# Reading an antibody interface with a PemK/MazF toxin

The starting design is an antibody Fv modelled against a PemK/MazF family toxin from a type II toxin-antitoxin system of Bacilli.

Target sequence: MKVSKGEVFNCVIGENLGHEQCDTRPVVVISSSFINCRTSTILVAPLSTNVVKKTIIKNGREREVLRFSTQVLLRPNEYNFLSAESVVKLDQLKTVSKDRLLAKLGNLDISTIKFLDKKICQYLDIE

Starting design: VH: QVQLVQSGAEVKKPGSSVKVSCKASGYTSDRAIVSWVRQAPGQGLEWIGGILIIADLINYNAKFQGRVTITVDKSTTTAYMELSSLRSEDTAVYFCARIEFGEEREEEEVWGQGTTVTVSS VL: DIQMTQSPSSLSASVGDRVTITCKASQSIEQNLAWYQQKPGKAPKFLIYAISNRASGVPDRFSGSGSGTDFTLTISSLQPEDFATYFCQQRTSSPWTFGQGTKLEIK

Co-folded model of the target and the binder:
Amino acid sequence: MKVSKGEVFNCVIGENLGHEQCDTRPVVVISSSFINCRTSTILVAPLSTNVVKKTIIKNGREREVLRFSTQVLLRPNEYNFLSAESVVKLDQLKTVSKDRLLAKLGNLDISTIKFLDKKICQYLDIE
Amino acid sequence: QVQLVQSGAEVKKPGSSVKVSCKASGYTSDRAIVSWVRQAPGQGLEWIGGILIIADLINYNAKFQGRVTITVDKSTTTAYMELSSLRSEDTAVYFCARIEFGEEREEEEVWGQGTTVTVSS
Amino acid sequence: DIQMTQSPSSLSASVGDRVTITCKASQSIEQNLAWYQQKPGKAPKFLIYAISNRASGVPDRFSGSGSGTDFTLTISSLQPEDFATYFCQQRTSSPWTFGQGTKLEIK
Repeated sequence: MKVSKGEVFNCVIGENLGHEQCDTRPVVVISSSFINCRTSTILVAPLSTNVVKKTIIKNGREREVLRFSTQVLLRPNEYNFLSAESVVKLDQLKTVSKDRLLAKLGNLDISTIKFLDKKICQYLDIE
Repeated sequence: QVQLVQSGAEVKKPGSSVKVSCKASGYTSDRAIVSWVRQAPGQGLEWIGGILIIADLINYNAKFQGRVTITVDKSTTTAYMELSSLRSEDTAVYFCARIEFGEEREEEEVWGQGTTVTVSS
Repeated sequence: DIQMTQSPSSLSASVGDRVTITCKASQSIEQNLAWYQQKPGKAPKFLIYAISNRASGVPDRFSGSGSGTDFTLTISSLQPEDFATYFCQQRTSSPWTFGQGTKLEIK
């Protein structure tokens, strides 16, 4: 199965150990396409419609921002495979087997992929 | 087109087990889920469990965990569902459904004809 | 468990009518909503997946819409073969759950 960086798949997440239940949710492929073709596992970040925002004061004005700086907002008017406003959770990167990938939902554009990479580098304190 | 053929009707006594088979024929994908669903007389649909075949990843409805076992024989493309410790309320038609995932976000799903299981003394 | 509640439970309609069936999830499901048609004594038939995608061979008079927790199946002009029971299903979280069904009867 060919898997490229920036592709979005529906994916089975979670462990089936004992009584734990698995969820199916969209994930974006974070690992490089070069590595993906050489391995059985890939690095993904989950998407969630649980969008949490907060109000901050900047220069005396109120602004609404994402509650968590490790998240990236995706809008359904930009990506037609989204049913609602969604966040990419970069603090929840996970290695998954390619066998857990279900339907391909779409692709993120190049600028969004680059922005995710920049956020990951910031999270990992890498220049 | 995938077609699913299930094993025949069964009459069982309380406390026994039943094993229903679901054989797929035609073109099949290695990325498929087999789902088991039952329908008691005059009732709605109740999901029992399912398997993502390529990953050997099995999920059970907690209502049935401990009494149900789902397996697949990949060489014959046949899925099985075994329900143990049968009770009269397990009387139902048992269906298998196979969900296959295409490259272009296309999903295809076919259902078996159903297997009537009657539990009575 | 995610509960799926359909409305109405039953509906009488005539050939040619436009029919709307709704399905409400107890919490947000991603896009993992399917619709099925079932006739008496038969297995369910796959109609709609991922909210709005028609399954292969399903006539275009069937359409699905919705997002979040609220979903709708619409039949734009009823045909005699459309009288059946319709179910929605969520496939986001185990256990997968169905709505209780909506029986569509001939008036």

H: and L: mark the antibody's heavy and light chains, unprefixed residues belong to the target, and numbering is sequential along each chain.

The heavy chain gathers H:Ile33, H:Leu52 and H:Phe101 around Leu102, while H:Ile54 and H:Ala55 rest against Asp99. The light chain pairs backbone to backbone with the target, L:Thr92 with Thr24 and L:Ser94 with Cys22.

Structures and outcomes alike come from computation, with nothing measured at the bench. Each round makes one mutation in the template, the best design so far, and is judged against it.

## Round 1

Q: What happens when we change H:Asn59 to Trp, in CDR-H2?

A: The calculation favors it, and it becomes the template. Asparagine touches only Cys22, whereas tryptophan spans Cys22 and Val12, probably burying more nonpolar surface. Elsewhere, H:Glu104 gains a salt bridge with Lys104, and L:Ser94 adds a hydrogen bond to the Cys22 backbone.

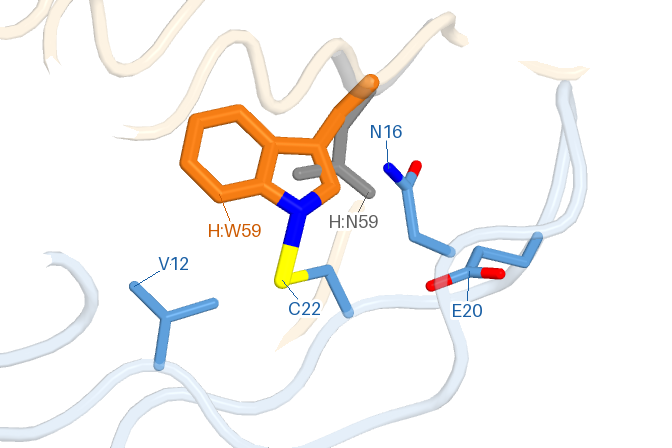
H:Asn59 to Trp near Val12 and Cys22, with the old side chain gray, the new one orange and target residues blue. The close-ups each come from a single predicted structure, whose polar contacts are dashed; the description keeps to bonds found in a majority of the models.

## Round 2

Q: How does H:Leu57 to Ser fare in the same loop?

A: It is strongly disfavored. Leucine lies against Val12 and Asn16, but with serine the antibody cannot be placed reliably, so there are no new contacts to read. A small polar group may be unable to replace leucine's packing.

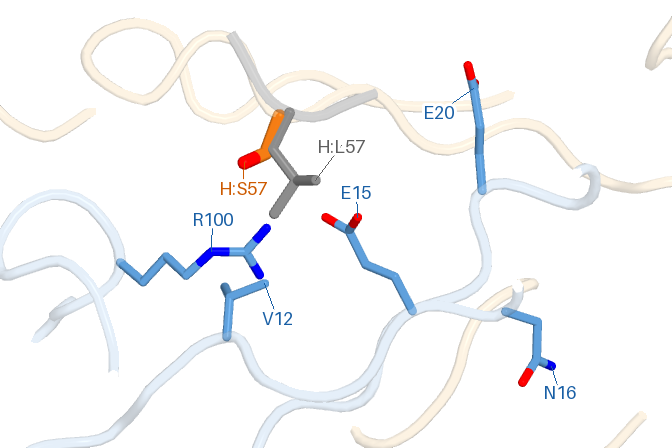
H:Leu57 to Ser, with Val12, Asn16 and Arg100.

## Round 3

Q: What about H:Phe101 to Met, in CDR-H3?

A: The calculation heavily disfavors it. Phenylalanine sits on Leu102 and Ala103, and the methionine variant yields no trustworthy arrangement of the complex. Both residues are hydrophobic, which suggests that the ring's flat, rigid shape matters too.

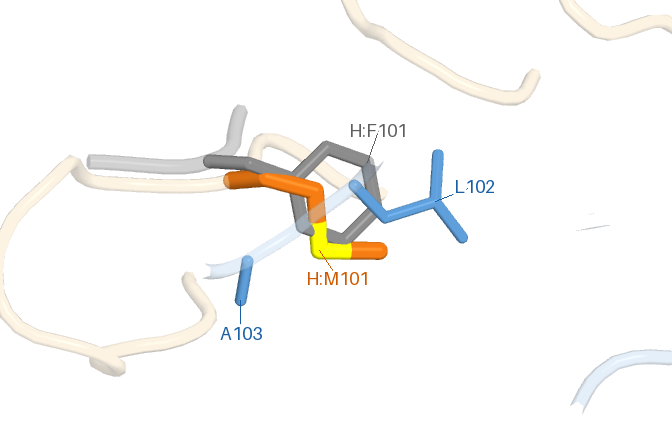
H:Phe101 to Met beside Leu102 and Ala103.

## Round 4

Q: In CDR-L3, what follows from L:Ser93 to Lys?

A: This mutation is favored and carried forward. Serine's hydrogen bond to Asp23 goes, and lysine only grazes Cys22 and Asp23, while L:Glu30 comes to rest against Arg25. A positive charge near the acidic Asp23 may help, but such light contact does not clearly explain the gain.

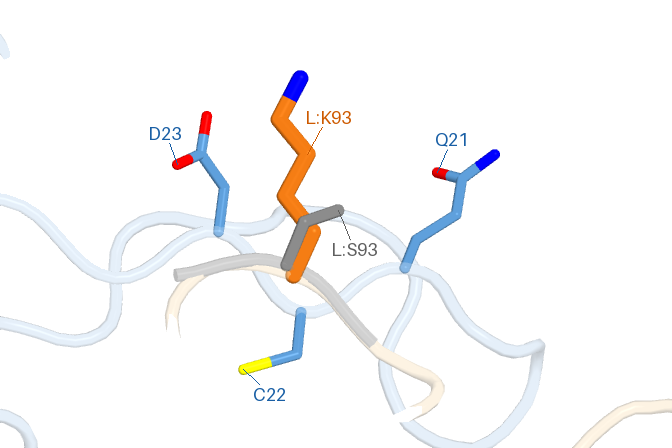
L:Ser93 to Lys alongside Gln21, Cys22 and Asp23.

## Round 5

Q: Back in CDR-H2, how is H:Leu57 to Trp received?

A: It is disfavored, so leucine stays. In the current template leucine leans on Arg100. Tryptophan keeps that contact and also reaches Val12, Gly14, Glu15 and Asn16, while H:Ile58 and H:Tyr60 engage His19.

However, L:Glu30 loses its packing against Arg25, and L:Ser94 loses a hydrogen bond to the Cys22 backbone. The bulky ring may shift the antibody at the light chain's expense. Taken with serine, this points to a medium-sized hydrophobic residue here.

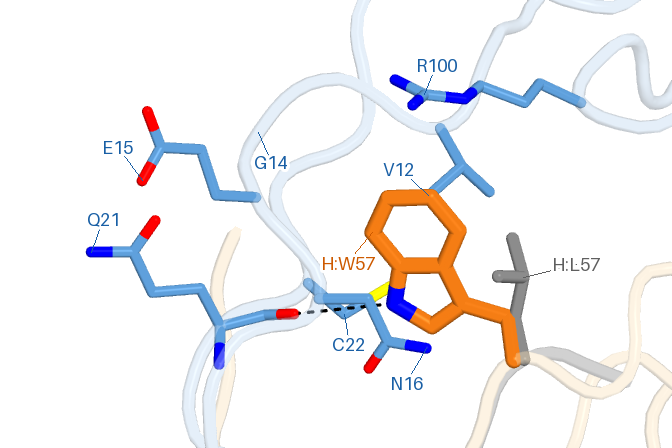
H:Leu57 to Trp among Val12, Gly14, Glu15, Asn16 and Arg100.

## Round 6

Q: What does H:Ile33 to Arg do in CDR-H1?

A: The calculation disfavors it by a wide margin. Isoleucine fits against Leu102, whereas arginine merely brushes Val12, Thr24 and Leu102. The likely cost is lost packing, together with a charge placed on a largely nonpolar patch.

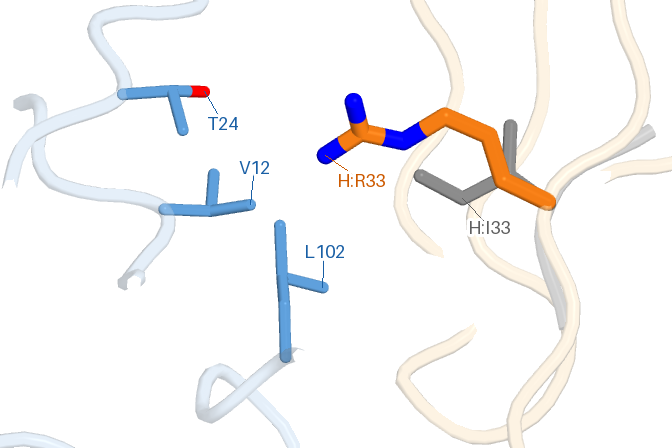
H:Ile33 to Arg, with Val12, Thr24 and Leu102.

## Round 7

Q: Where does L:Thr92 to Ser, in CDR-L3, leave us?

A: About level, and the template keeps threonine. Either residue makes the backbone-to-backbone hydrogen bond with Thr24, so threonine's methyl group appears dispensable. New contacts of H:Trp59 with Glu20 and L:Glu30 with Pro26 bring no clear advantage.

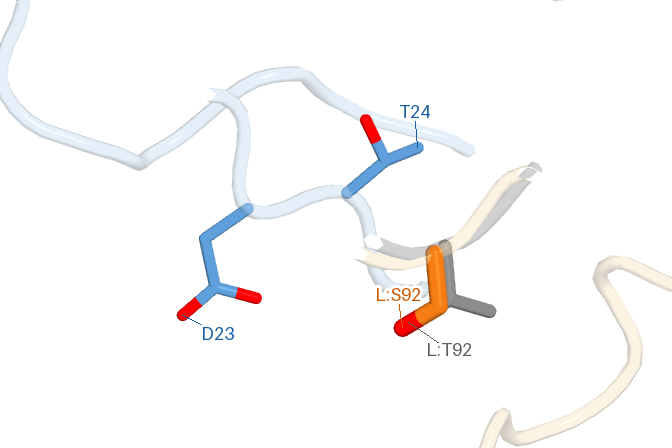
L:Thr92 to Ser next to Asp23 and Thr24.

## Round 8

Q: How does the calculation judge H:Arg105 to Leu, in CDR-H3?

A: Leucine is disfavored. Like arginine, it lies against Phe81 and Leu105 and pairs its backbone with that of Lys104, so the contacts leave the result unexplained. Arginine's charge or longer reach may contribute.

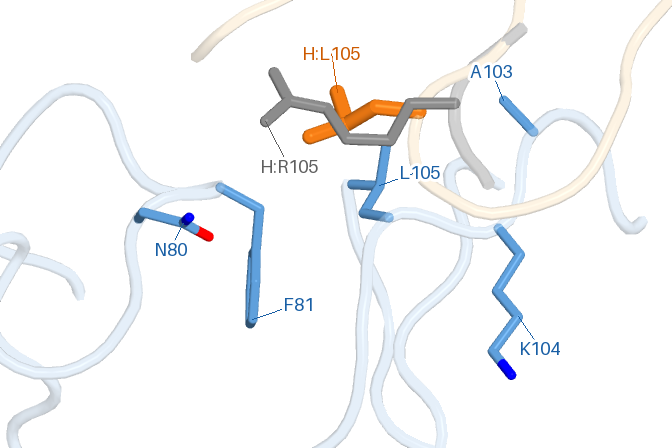
H:Arg105 to Leu near Asn80, Phe81, Lys104 and Leu105.

## Round 9

Q: What comes of H:Arg31 to Tyr, in CDR-H1?

A: The mutation is sharply disfavored. Arginine touches Met1 and hydrogen-bonds to the backbones of Lys98 and Leu101, while the tyrosine variant has no dependable placement. Arginine's guanidinium group can donate to several carbonyl oxygens at once, a role that tyrosine's hydroxyl probably cannot fill.

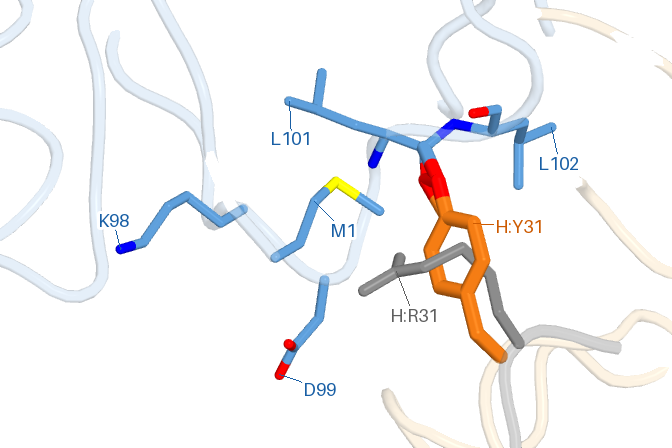
H:Arg31 to Tyr, with Met1, Lys98 and Leu101.

## Round 10

Q: And H:Trp59 to Pro, in CDR-H2?

A: The calculation disfavors proline. It keeps the contact with Cys22 but gives up Val12, and a new contact between H:Leu57 and Cys22 does not make up the difference. Asparagine also misses Val12, which supports the idea that tryptophan's reach is useful. Proline may constrain the backbone as well.

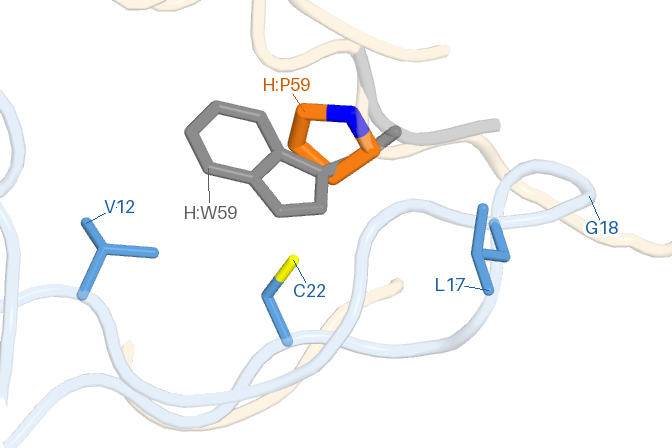
H:Trp59 to Pro beside Val12 and Cys22.

## Round 11

Q: Turning to CDR-L1, what is the effect of L:Glu30 to Phe?

A: It is favored and joins the template. Glutamate lies against Arg25 and forms a salt bridge with it. Phenylalanine gives up the bridge but spreads across Arg25, Pro26, Leu47, Ser48 and Thr49, and its backbone hydrogen-bonds to Ser83. Covering this surface seems to be worth more than the charge pair.

Elsewhere, H:Leu57 regains Asn16, H:Glu104 settles against Lys104, and L:Gln31 hydrogen-bonds to Asn10.

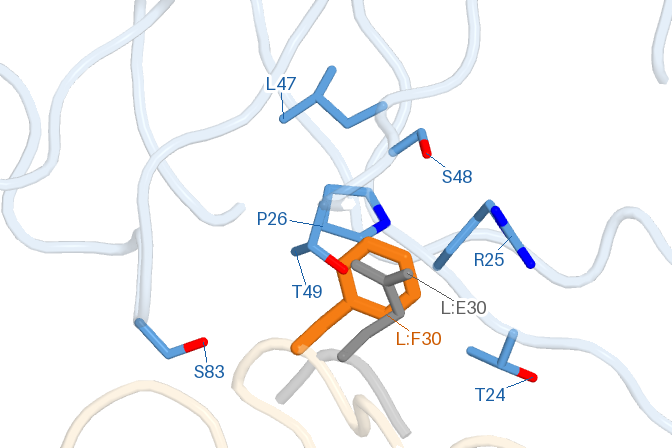
L:Glu30 to Phe among Arg25, Pro26, Leu47, Ser48, Thr49 and Ser83.

## Round 12

Q: At the same position, how does L:Phe30 to Leu compare?

A: Leucine is strongly disfavored. It retains Arg25, Pro26 and Ser48 but loses Leu47, Thr49 and the bond to Ser83. Also gone are the backbone pairing of framework residue L:Gly68 with Ser83, the L:Gln31 bond to Asn10, and the packing of H:Glu104 against Lys104. Leucine is apparently too small, or the wrong shape, to stand in for the ring.

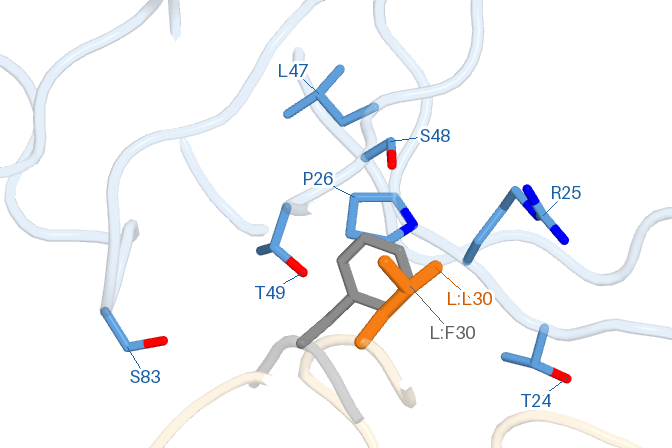
L:Phe30 to Leu, with Arg25, Pro26, Leu47, Ser48, Thr49 and Ser83.

## Round 13

Q: What happens with L:Thr92 to Leu, in CDR-L3?

A: The calculation disfavors it heavily. The backbone pairing with Thr24 survives, and leucine's backbone adds a further bond to that residue. L:Gln31 gains contacts with Asn80 and Phe81, and H:Arg105 with Lys104. Yet H:Glu104 loses both its salt bridge and its packing with Lys104, and H:Leu57 leaves Asn16.

Since serine is tolerated here, leucine's bulk or missing hydroxyl may alter how the whole antibody sits.

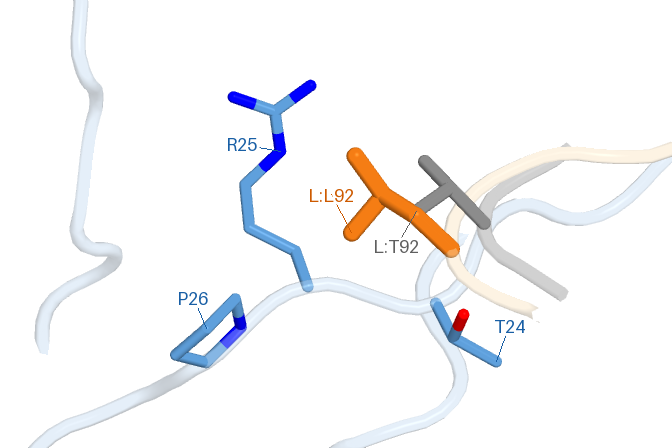
L:Thr92 to Leu near Thr24, Arg25 and Pro26.

## Round 14

Q: What does the calculation make of L:Phe30 to Lys, in CDR-L1?

A: Lysine is greatly disfavored, and phenylalanine stays. The ring covers the surface formed by Arg25, Pro26 and Leu47 through Thr49, whereas the lysine variant's position on the target is uncertain. Losing that cover and bringing a positive charge toward Arg25 are both plausible causes.

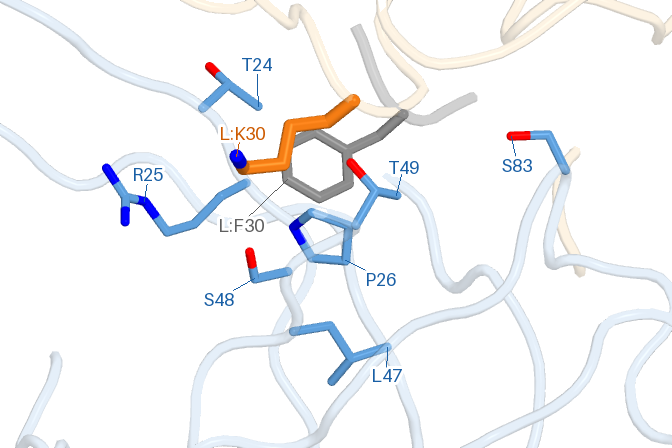
L:Phe30 to Lys beside Arg25, Pro26, Leu47, Ser48 and Thr49.

## The resulting design

The best design overall carries H:Asn59 to Trp, L:Ser93 to Lys and L:Glu30 to Phe. The calculation strongly favors it over the start and predicts its interface with confidence, though whether it really binds is unknown.

Final sequence: VH: QVQLVQSGAEVKKPGSSVKVSCKASGYTSDRAIVSWVRQAPGQGLEWIGGILIIADLIWYNAKFQGRVTITVDKSTTTAYMELSSLRSEDTAVYFCARIEFGEEREEEEVWGQGTTVTVSS VL: DIQMTQSPSSLSASVGDRVTITCKASQSIFQNLAWYQQKPGKAPKFLIYAISNRASGVPDRFSGSGSGTDFTLTISSLQPEDFATYFCQQRTKSPWTFGQGTKLEIK

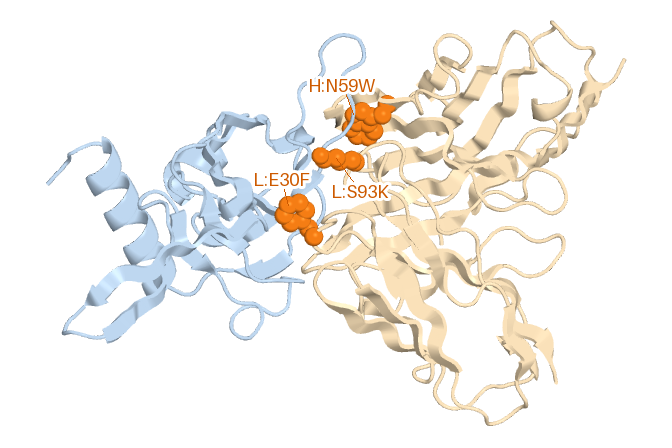
The whole final complex, with the target pale blue, the antibody pale orange and the side chains that differ from the start as orange spheres.

## What this target wants from a binder

The predictions favor well-fitted hydrophobic side chains on three patches. Around Leu102, they prefer isoleucine at H:33 and an aromatic ring at H:101. Across Val12 and Cys22, they prefer tryptophan at H:59, with a medium-sized leucine nearby at H:57. Over Arg25, Pro26 and Leu47 through Thr49, they prefer phenylalanine at L:30.

Among polar positions, they favor arginine at H:31, where it bonds to the target backbone, and at H:105. A small hydroxyl-bearing residue suits L:92, whose backbone pairs with Thr24. Lysine is preferred to serine at L:93, beside Asp23, although it also ends up near the like charge of Arg25 and its advantage is not fully explained.

The predictions argue against putting charges on the hydrophobic patches, trading the aromatic rings for smaller or more flexible groups, shrinking H:57 to serine, or adding bulk at H:57 or L:92. They favor a larger side chain where it covers more of the target while leaving the rest of the interface in place.